The target was the MPN domain of UPF0758 protein NE1464 from Nitrosomonas europaea.

Target sequence: IMDSPQSVRNYLCLSLKGKPYEVFVGIFLDARHRTIVTEELFNGTLTQASVYPREVVKRALYHNAAAMIFAHNHPSGIAEPSTADEILTQSLKQALALVDVKVLDHFVIGSSEVVSFAERGLI

Starting nanobody, numbered sequentially along the chain: EVQLVESGGGVVQPGGSLRLSCAASGFTVSDYDLYWYRQAAGIERELIASIASDGRTLYVDSVKGRFTISRDNSENTMYLQMNSLRAEDTGLYYCAANVRIEPRTYELYWGQGTLVTVSS

Predicted structure:
């Protein structure tokens, strides 16, 4: 059960750090913010067209999620969110809000650091 | 059936050492990311150490340098070596594994926990 920012960051850092390609991950949470499952929503070069909000909504409903956390790595090792990351996150947040699924954060995993959208005011 | 069983907990004095074991069945420990969590009375479980399938390790600051996570693939077991124990390390220790249940879907499985008490 992952219910603190540090616990979630450590879990995601280990899972994604050092991968030679981008992996975009969704963590599906129940109403008490306990982890139900984690899914790799996309592998490869991440673009806005690579992660479709309707497909993410389908997975959230399938798992009966009340909330989600997103994460992805940058193979470059630089954790700074890109403009594309911000646009995608906002699109996913808006789509999931329509079905009462709250997006709690989005983490970008670099080689030596993790950036939180929530801590940056981006979510 | 995926199962994780912790052992090795007990009562130790401050500065002492313990080695926890997490025996796994239903999956191969080298194929997945493995974790140790700790739960002190009255708070939620917290991740303290992890080992990735490729062998990379990560520790939270409060245990870094004192705890070592490892695994023995021949015994399908993960370990947590805990040295220089402090009163604040008291709690219920759980092992966990992030096991693939479908091609892209992973579920976090838990053991039942083993109690560590550090008291003088």
């Amino acid at each position: 059960i992952m219910d603190s920012p540090q616990s979630v960051r450590n879990y995601l850092c280990l899972s994604l750090k050092g991968k030679p390609y981008e992996v975009f991950v969704g963590i599906f949470l129940d109403a008490r913010h306990r982890t139900i499952v984690t899914e790799e929503l996309f592998n490869g070069t991440l673009t806005q067209a690579s992660v479709y909000p309707r497909e993410v909504v389908k997975r959230a409903l399938y798992h009966n999620a009340a909330a989600m956390i997103f994460a992805h790595n940058h193979p470059s090792g630089i954790a700074e969110p890109s403009t594309a990351d911000e646009i995608l996150t906002q699109s996913l947040k808006q789509a999931l809000a329509l079905v009462d699924v709250k997006v709690l954060d989005h983490f970008v995993i670099g080689s030596s650091e993790v950036v939180s959208f929530a801590e940056r005011g981006l979510i | 059936e995926v199962q994780l069983v912790e052992s090795g907990g007990g009562v130790v004095q401050p500065g002492g050492s313990l080695r926890l074991s997490c025996a796994a069945s239903g999956f191969t420990v080298s194929d997945y990311d493995l974790y140790w969590y700790r739960q002190a009375a009255g708070i939620e479980r917290e991740l303290i150490a992890s080992i990735a399938s490729d062998g990379r390790t990560l520790y939270v600051d409060s245990v870094k340098g004192r705890f070592t996570i490892s695994r023995d693939n021949s015994e399908n077991t993960m370990y947590l070596q805990m040295n220089s124990l402090r009163a604040e390390d008291t709690g219920l220790y759980y092992c966990a594994a992030n096991v693939r249940i479908e091609p892209r879907t992973y579920e976090l499985y838990w053991g039942q926990g083993t109690l560590v008490t550090v008291s003088s």

All structures and effects on binding were predicted computationally rather than measured.

The first mutant carried Y35F in the binder's CDR1, where the tyrosine lay against target helix residues Y11 and L14. Computed against the starting sequence, the substitution was positive for binding, and the mutant became the parent sequence. Phenylalanine kept both contacts, suggesting that this largely nonpolar patch suited the ring and had no need of the hydroxyl.

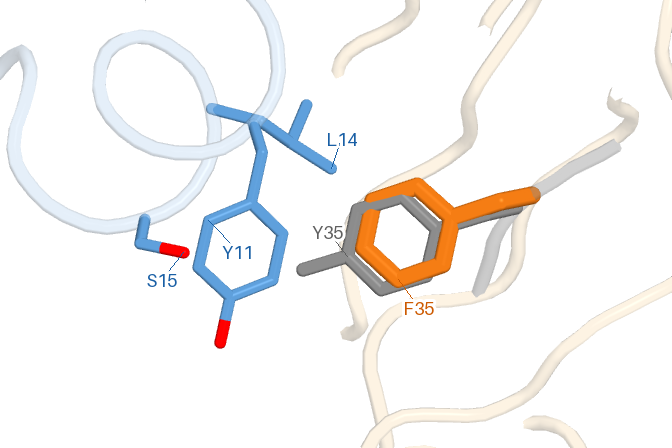
Y35F beside target Y11, L14 and S15, with the old side chain in gray, the new one in orange and target residues in blue. The close-ups each come from a single predicted structure, whose polar contacts are dashed; only those that persist from model to model count as bonds in the text.

D33T replaced a CDR1 aspartate that rested against target L14. Predicted binding deteriorated sharply, and the mutant was discarded. It could not be placed reliably on the target, and the aspartate's contact with a leucine did not explain so large a loss.

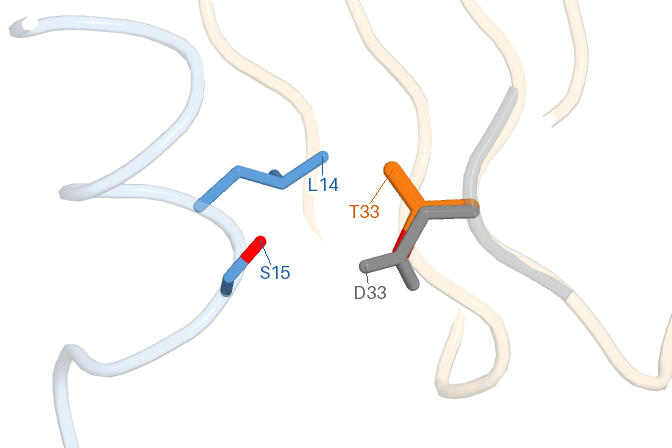
D33T overlaid on the parent pose, with target L14 and S15.

R104G and E107D were combined in CDR3, where R104 formed a main-chain hydrogen bond with target E40 and E107 grazed target I36 and V37. Engagement was predicted to be severely impaired, and neither substitution was kept. No dependable complex emerged. Glycine may have loosened the backbone that paired with the target strand, although the shorter acid could also have contributed.

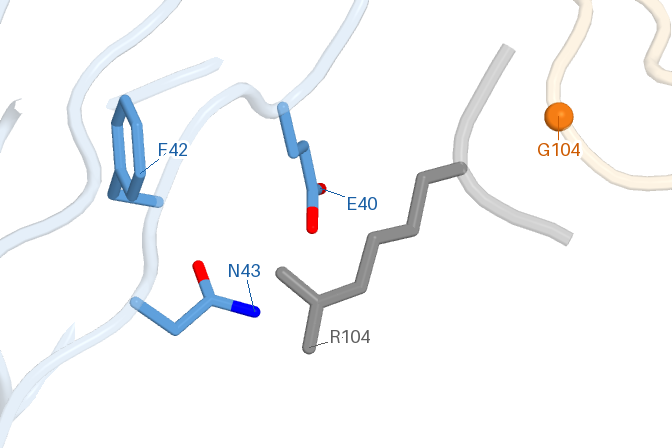
R104G overlaid on the parent pose, with target E40, F42 and N43.

The next mutant paired the reversion F35Y with T105L. Binder F35 touched target Y11 and L14, while T105 in CDR3 lay against target V37 and E39 and hydrogen-bonded to the latter. A large impairment of modelled binding followed, leaving the parent sequence in place. The bound arrangement was uncertain. The reversion restored a less favored residue, and leucine may also have been too long to fit beside the strand.

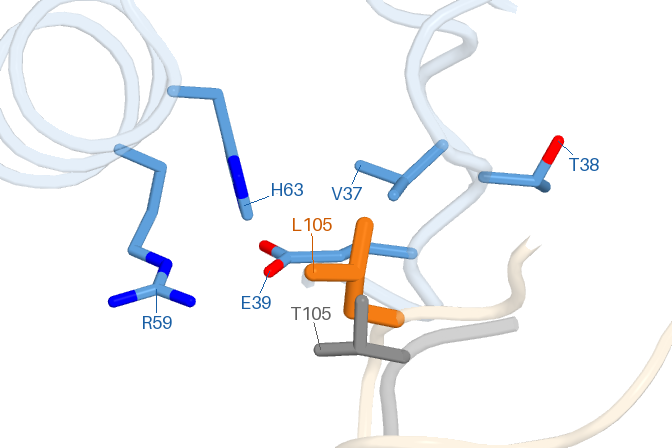
T105L overlaid on the parent pose, with target V37, T38, E39, R59 and H63.

L58W and T105Y altered a CDR2 leucine touching target N10 and C13 and the threonine adjoining target V37 and E39. Predicted affinity fell steeply relative to the parent sequence, which was retained. No binding mode could be assigned with confidence. Either larger ring might have crowded the interface, but their effects were not separable.

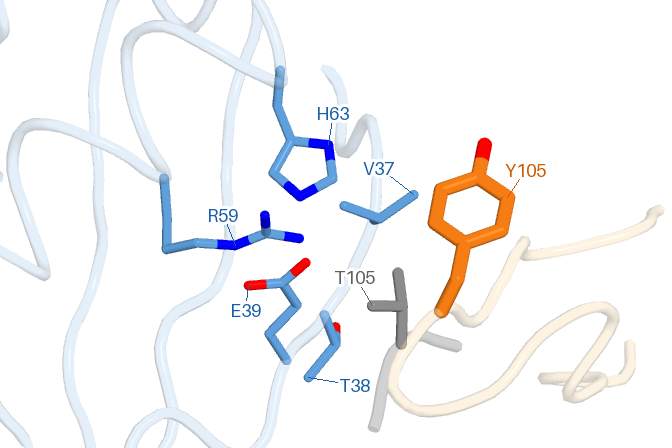
T105Y overlaid on the parent pose, with target V37, T38, E39, R59 and H63.

A52L enlarged a CDR2 alanine that sat against target L14. The computed effect was negative for binding, and alanine was kept. Leucine only brushed target L14 and S15. Binder L58 gained contact with L14, but D33 and F35 lost theirs, and framework L47 parted from target S7. The added bulk apparently disturbed the fit along the helix.

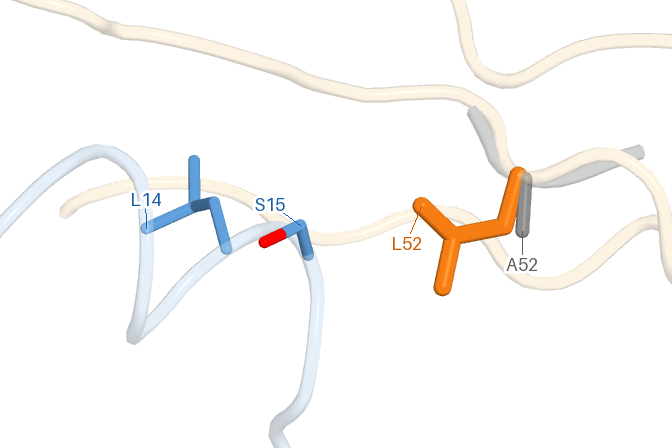
A52L near target L14 and S15, with the old binder laid onto the new pose.

R104S and E107L changed the CDR3 arginine paired with the backbone of target E40 and the glutamate at the margin of target I36 and V37. Modelled binding deteriorated greatly, and the pair was dropped. Without a trustworthy placement, new contacts could not be read. Loss of the arginine was a plausible cause, though it was again confounded with a change at position 107.

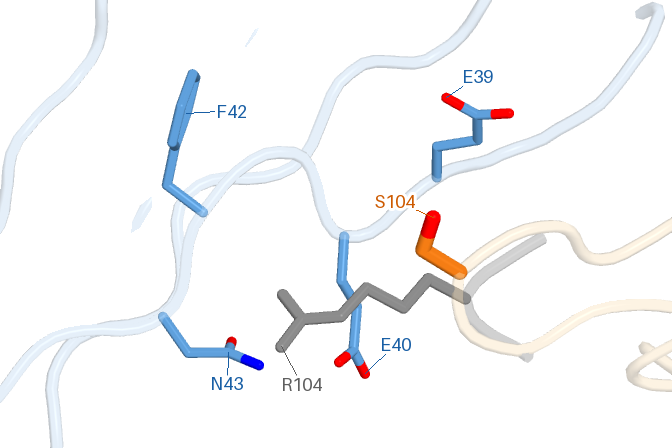
R104S overlaid on the parent pose, with target E39, E40, F42 and N43.

R104Y was then made alone, at the same main-chain link to target E40. Engagement was expected to be greatly weakened, so arginine stayed. The mutant had no well-defined position on the target. Because tyrosine can make the same backbone bond, the arginine side chain itself appeared to matter, perhaps through its positive charge near the target's acidic E39 and E40.

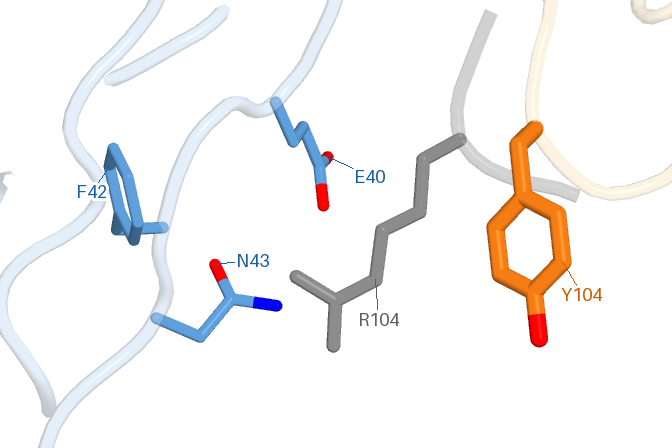
R104Y overlaid on the parent pose, with target E40, F42 and N43.

R104P placed proline at that binder position, opposite target E40. The result was a severe predicted impairment, and the parent sequence stood. No reliable complex was obtained. Like the other replacements, proline removed the charge, and its constrained backbone and missing amide hydrogen may have further hindered strand pairing.

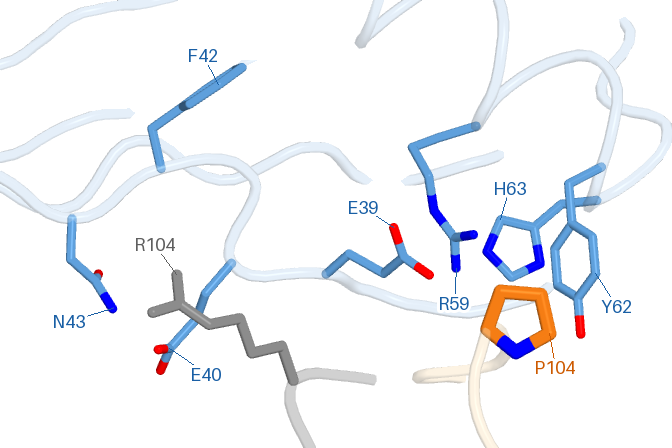
R104P overlaid on the parent pose, with target residues including E39, E40, F42 and N43.

T105V and E107R exchanged the threonine on target V37 and E39 for a nonpolar residue of similar shape and reversed the charge beside target I36 and V37. Predicted affinity rose, and this mutant became the parent sequence. V105 gave up the hydrogen bond to E39 but kept both neighbors and reached target H63, while R107 remained peripheral. Elsewhere, binder E44 met target D3, binder R45 formed a main-chain hydrogen bond with target M2, and binder E102 met target Y62. Better nonpolar packing or a more favorable charge near the acidic strand could each have accounted for the gain.

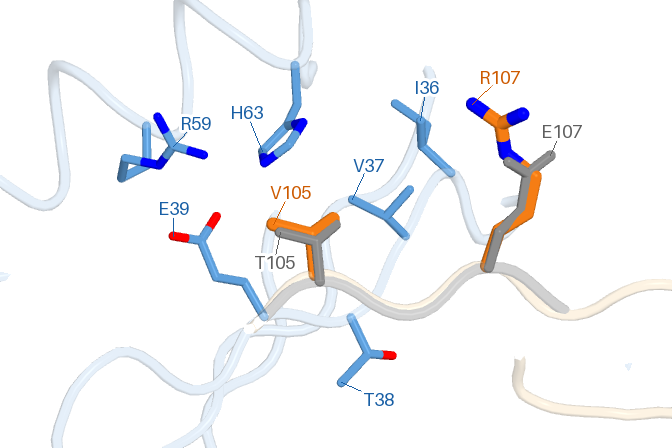
T105V and E107R with target I36, V37, T38, E39, R59 and H63.

F35R replaced the CDR1 ring lying against target Y11 and L14. Computed against the parent sequence, it was strongly negative for binding and was not kept. The mutant's placement was unresolved. A flexible, charged side chain was probably costly to bury in a patch that had favored phenylalanine even over tyrosine.

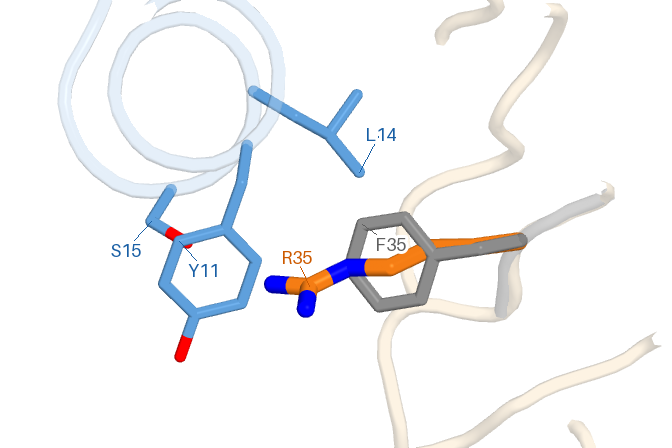
F35R overlaid on the parent pose, with target Y11, L14 and S15.

Y106H and R107Y altered adjacent CDR3 residues. Y106 paired with the backbone of target T38 and leaned on target E40, whereas R107 skimmed target I36 and V37. Predicted binding deteriorated markedly, and both substitutions were rejected. No convincing binding mode remained. Histidine may have covered the strand less well, or the lost positive charge may have mattered.

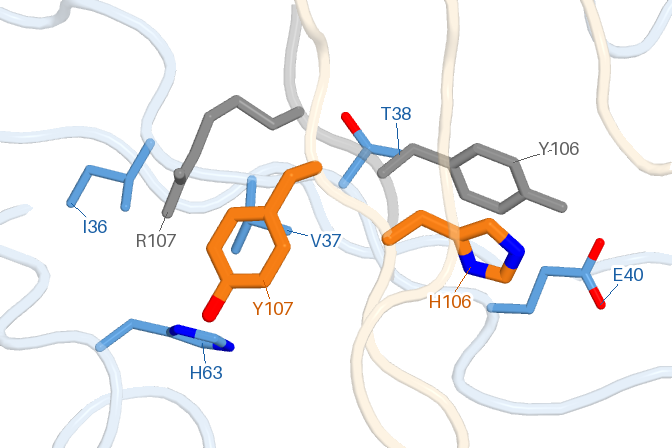
Y106H and R107Y with target I36, V37, T38, E40 and H63.

Y32D in CDR1 and S53R in CDR2 introduced charges at positions with no persistent target contact. Engagement was predicted to be roughly preserved, and the parent sequence was retained. Neither new residue engaged the target steadily. Framework E44 and R45 lost their contacts with target I1, M2 and D3, which suggested that those interactions contributed little.

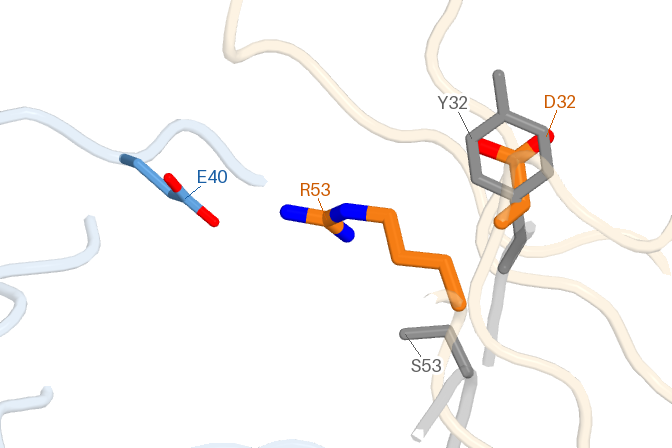
S53R and Y32D, shown with target E40.

L34W enlarged another CDR1 residue that lacked a consistent partner on the target. There was essentially no net effect on modelled binding, and the substitution was not carried forward. Tryptophan likewise found no partner. Binder R45 and W110 came to rest against target M2 as the earlier E44 and R45 contacts disappeared, consistent with an adaptable target N-terminus.

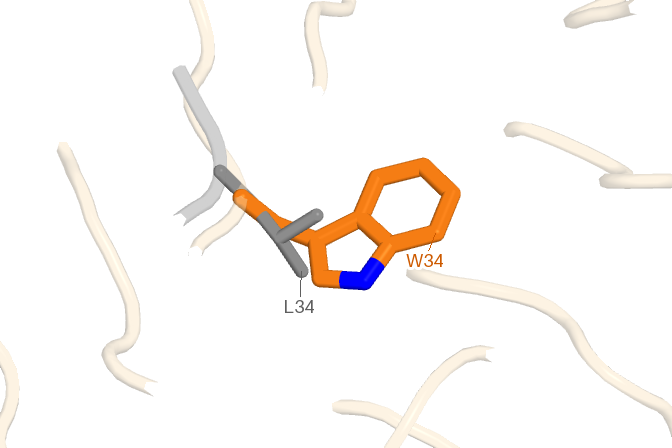
L34W, with no target residue near enough to be drawn.

R104W and Y106R changed the CDR3 residues that paired with the backbones of target E40 and T38, respectively, and that both lay against E40. Predicted affinity fell far below that of the parent sequence, which was kept. The complex could not be modelled with confidence. An arginine two positions along apparently could not stand in for the original arrangement of charge and ring.

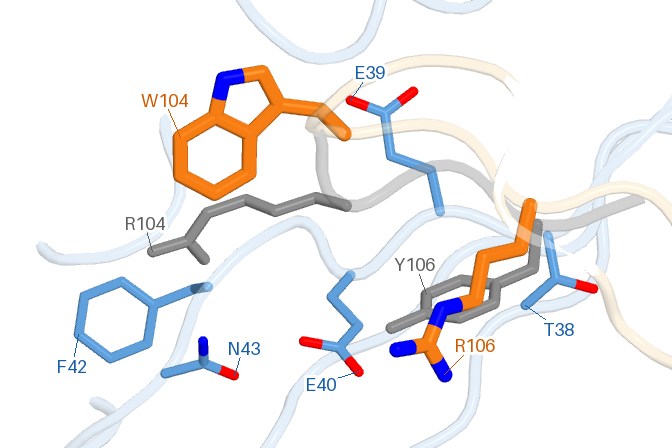
R104W and Y106R overlaid on the parent pose, with target T38, E39, E40, F42 and N43.

S50W and L58W put tryptophans at two CDR2 positions that by then both touched target L14. The computed effect was positive for binding, and the mutant became the parent sequence. Both rings lay against L14, while the contacts of binder E44 and R45 with the target N-terminus were lost. The broad indoles probably enclosed the leucine more fully, although neither was tested alone. L58W was thus tolerated here, which cast suspicion on T105Y in the earlier pairing, albeit in a different background.

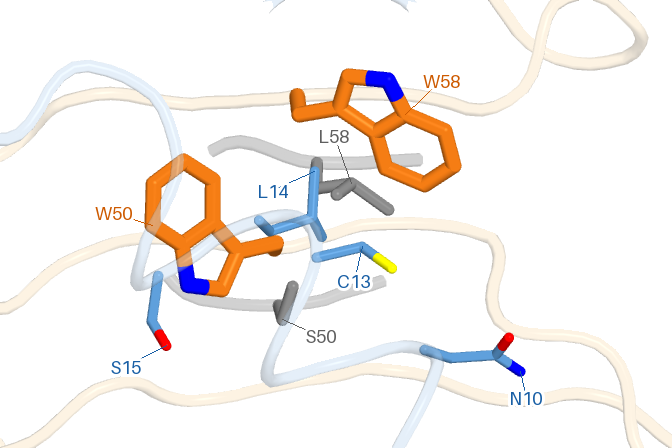
L58W and S50W with target N10, C13, L14 and S15.

W58L and L108K removed one tryptophan from target L14 and put a charge at a CDR3 position lightly touching target S7 and V8. Predicted binding deteriorated severely, and the mutant was discarded. Its position on the target was indeterminate. Reduced cover of L14, a lysine beside the nonpolar V8, or both may have been responsible.

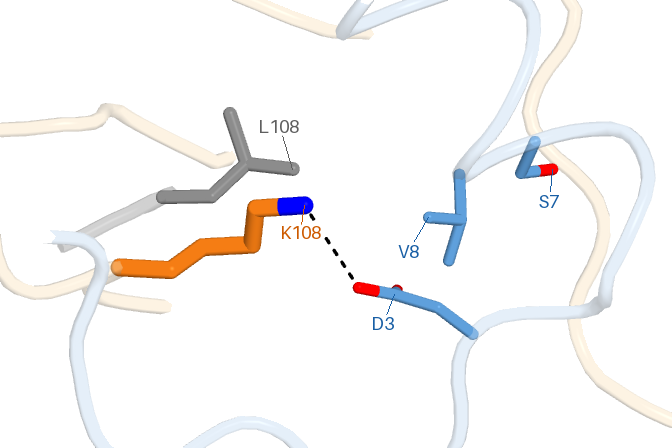
L108K with target D3, S7 and V8.

The best design carried Y35F, S50W, L58W, T105V and E107R. Its predicted binding was far better than that of the starting nanobody, although its interface was modelled with only moderate confidence.

Final sequence: EVQLVESGGGVVQPGGSLRLSCAASGFTVSDYDLFWYRQAAGIERELIAWIASDGRTWYVDSVKGRFTISRDNSENTMYLQMNSLRAEDTGLYYCAANVRIEPRVYRLYWGQGTLVTVSS

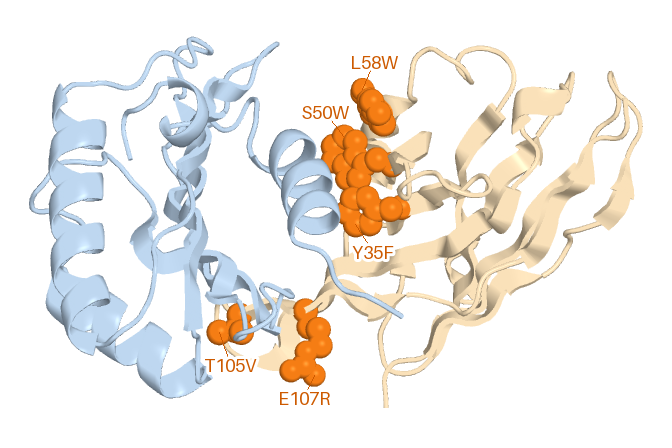
The final complex, with the target in pale blue, the binder in pale orange and side chains differing from the start as orange spheres.

Overall, the predictions favored aromatic and nonpolar cover for the target helix bearing Y11 and L14. Binder F35 and the hydrogen-bonding N98 met Y11, while L47, W50 and W58 gathered around L14. Nearer the target N-terminus, binder Y37 hydrogen-bonded to the backbone of S7, and binder W110 touched I1 and S7 and hydrogen-bonded to D3. Beside the helix, the predictions favored keeping D33 and a small residue at position 52, and disfavored a hydroxyl or a positive charge at position 35.

Along the target strand from V37 to E40, the predictions favored backbone pairing by CDR3, with arginine at 104, a compact branched residue such as valine at 105 and tyrosine at 106. Binder E102 added a hydrogen bond to target Y62, and R107 was retained alongside V105. Every mutant lacking R104 fared far worse. Larger residues at 105, replacements of Y106 and lysine at 108 also appeared best avoided, although each was examined only together with a second substitution.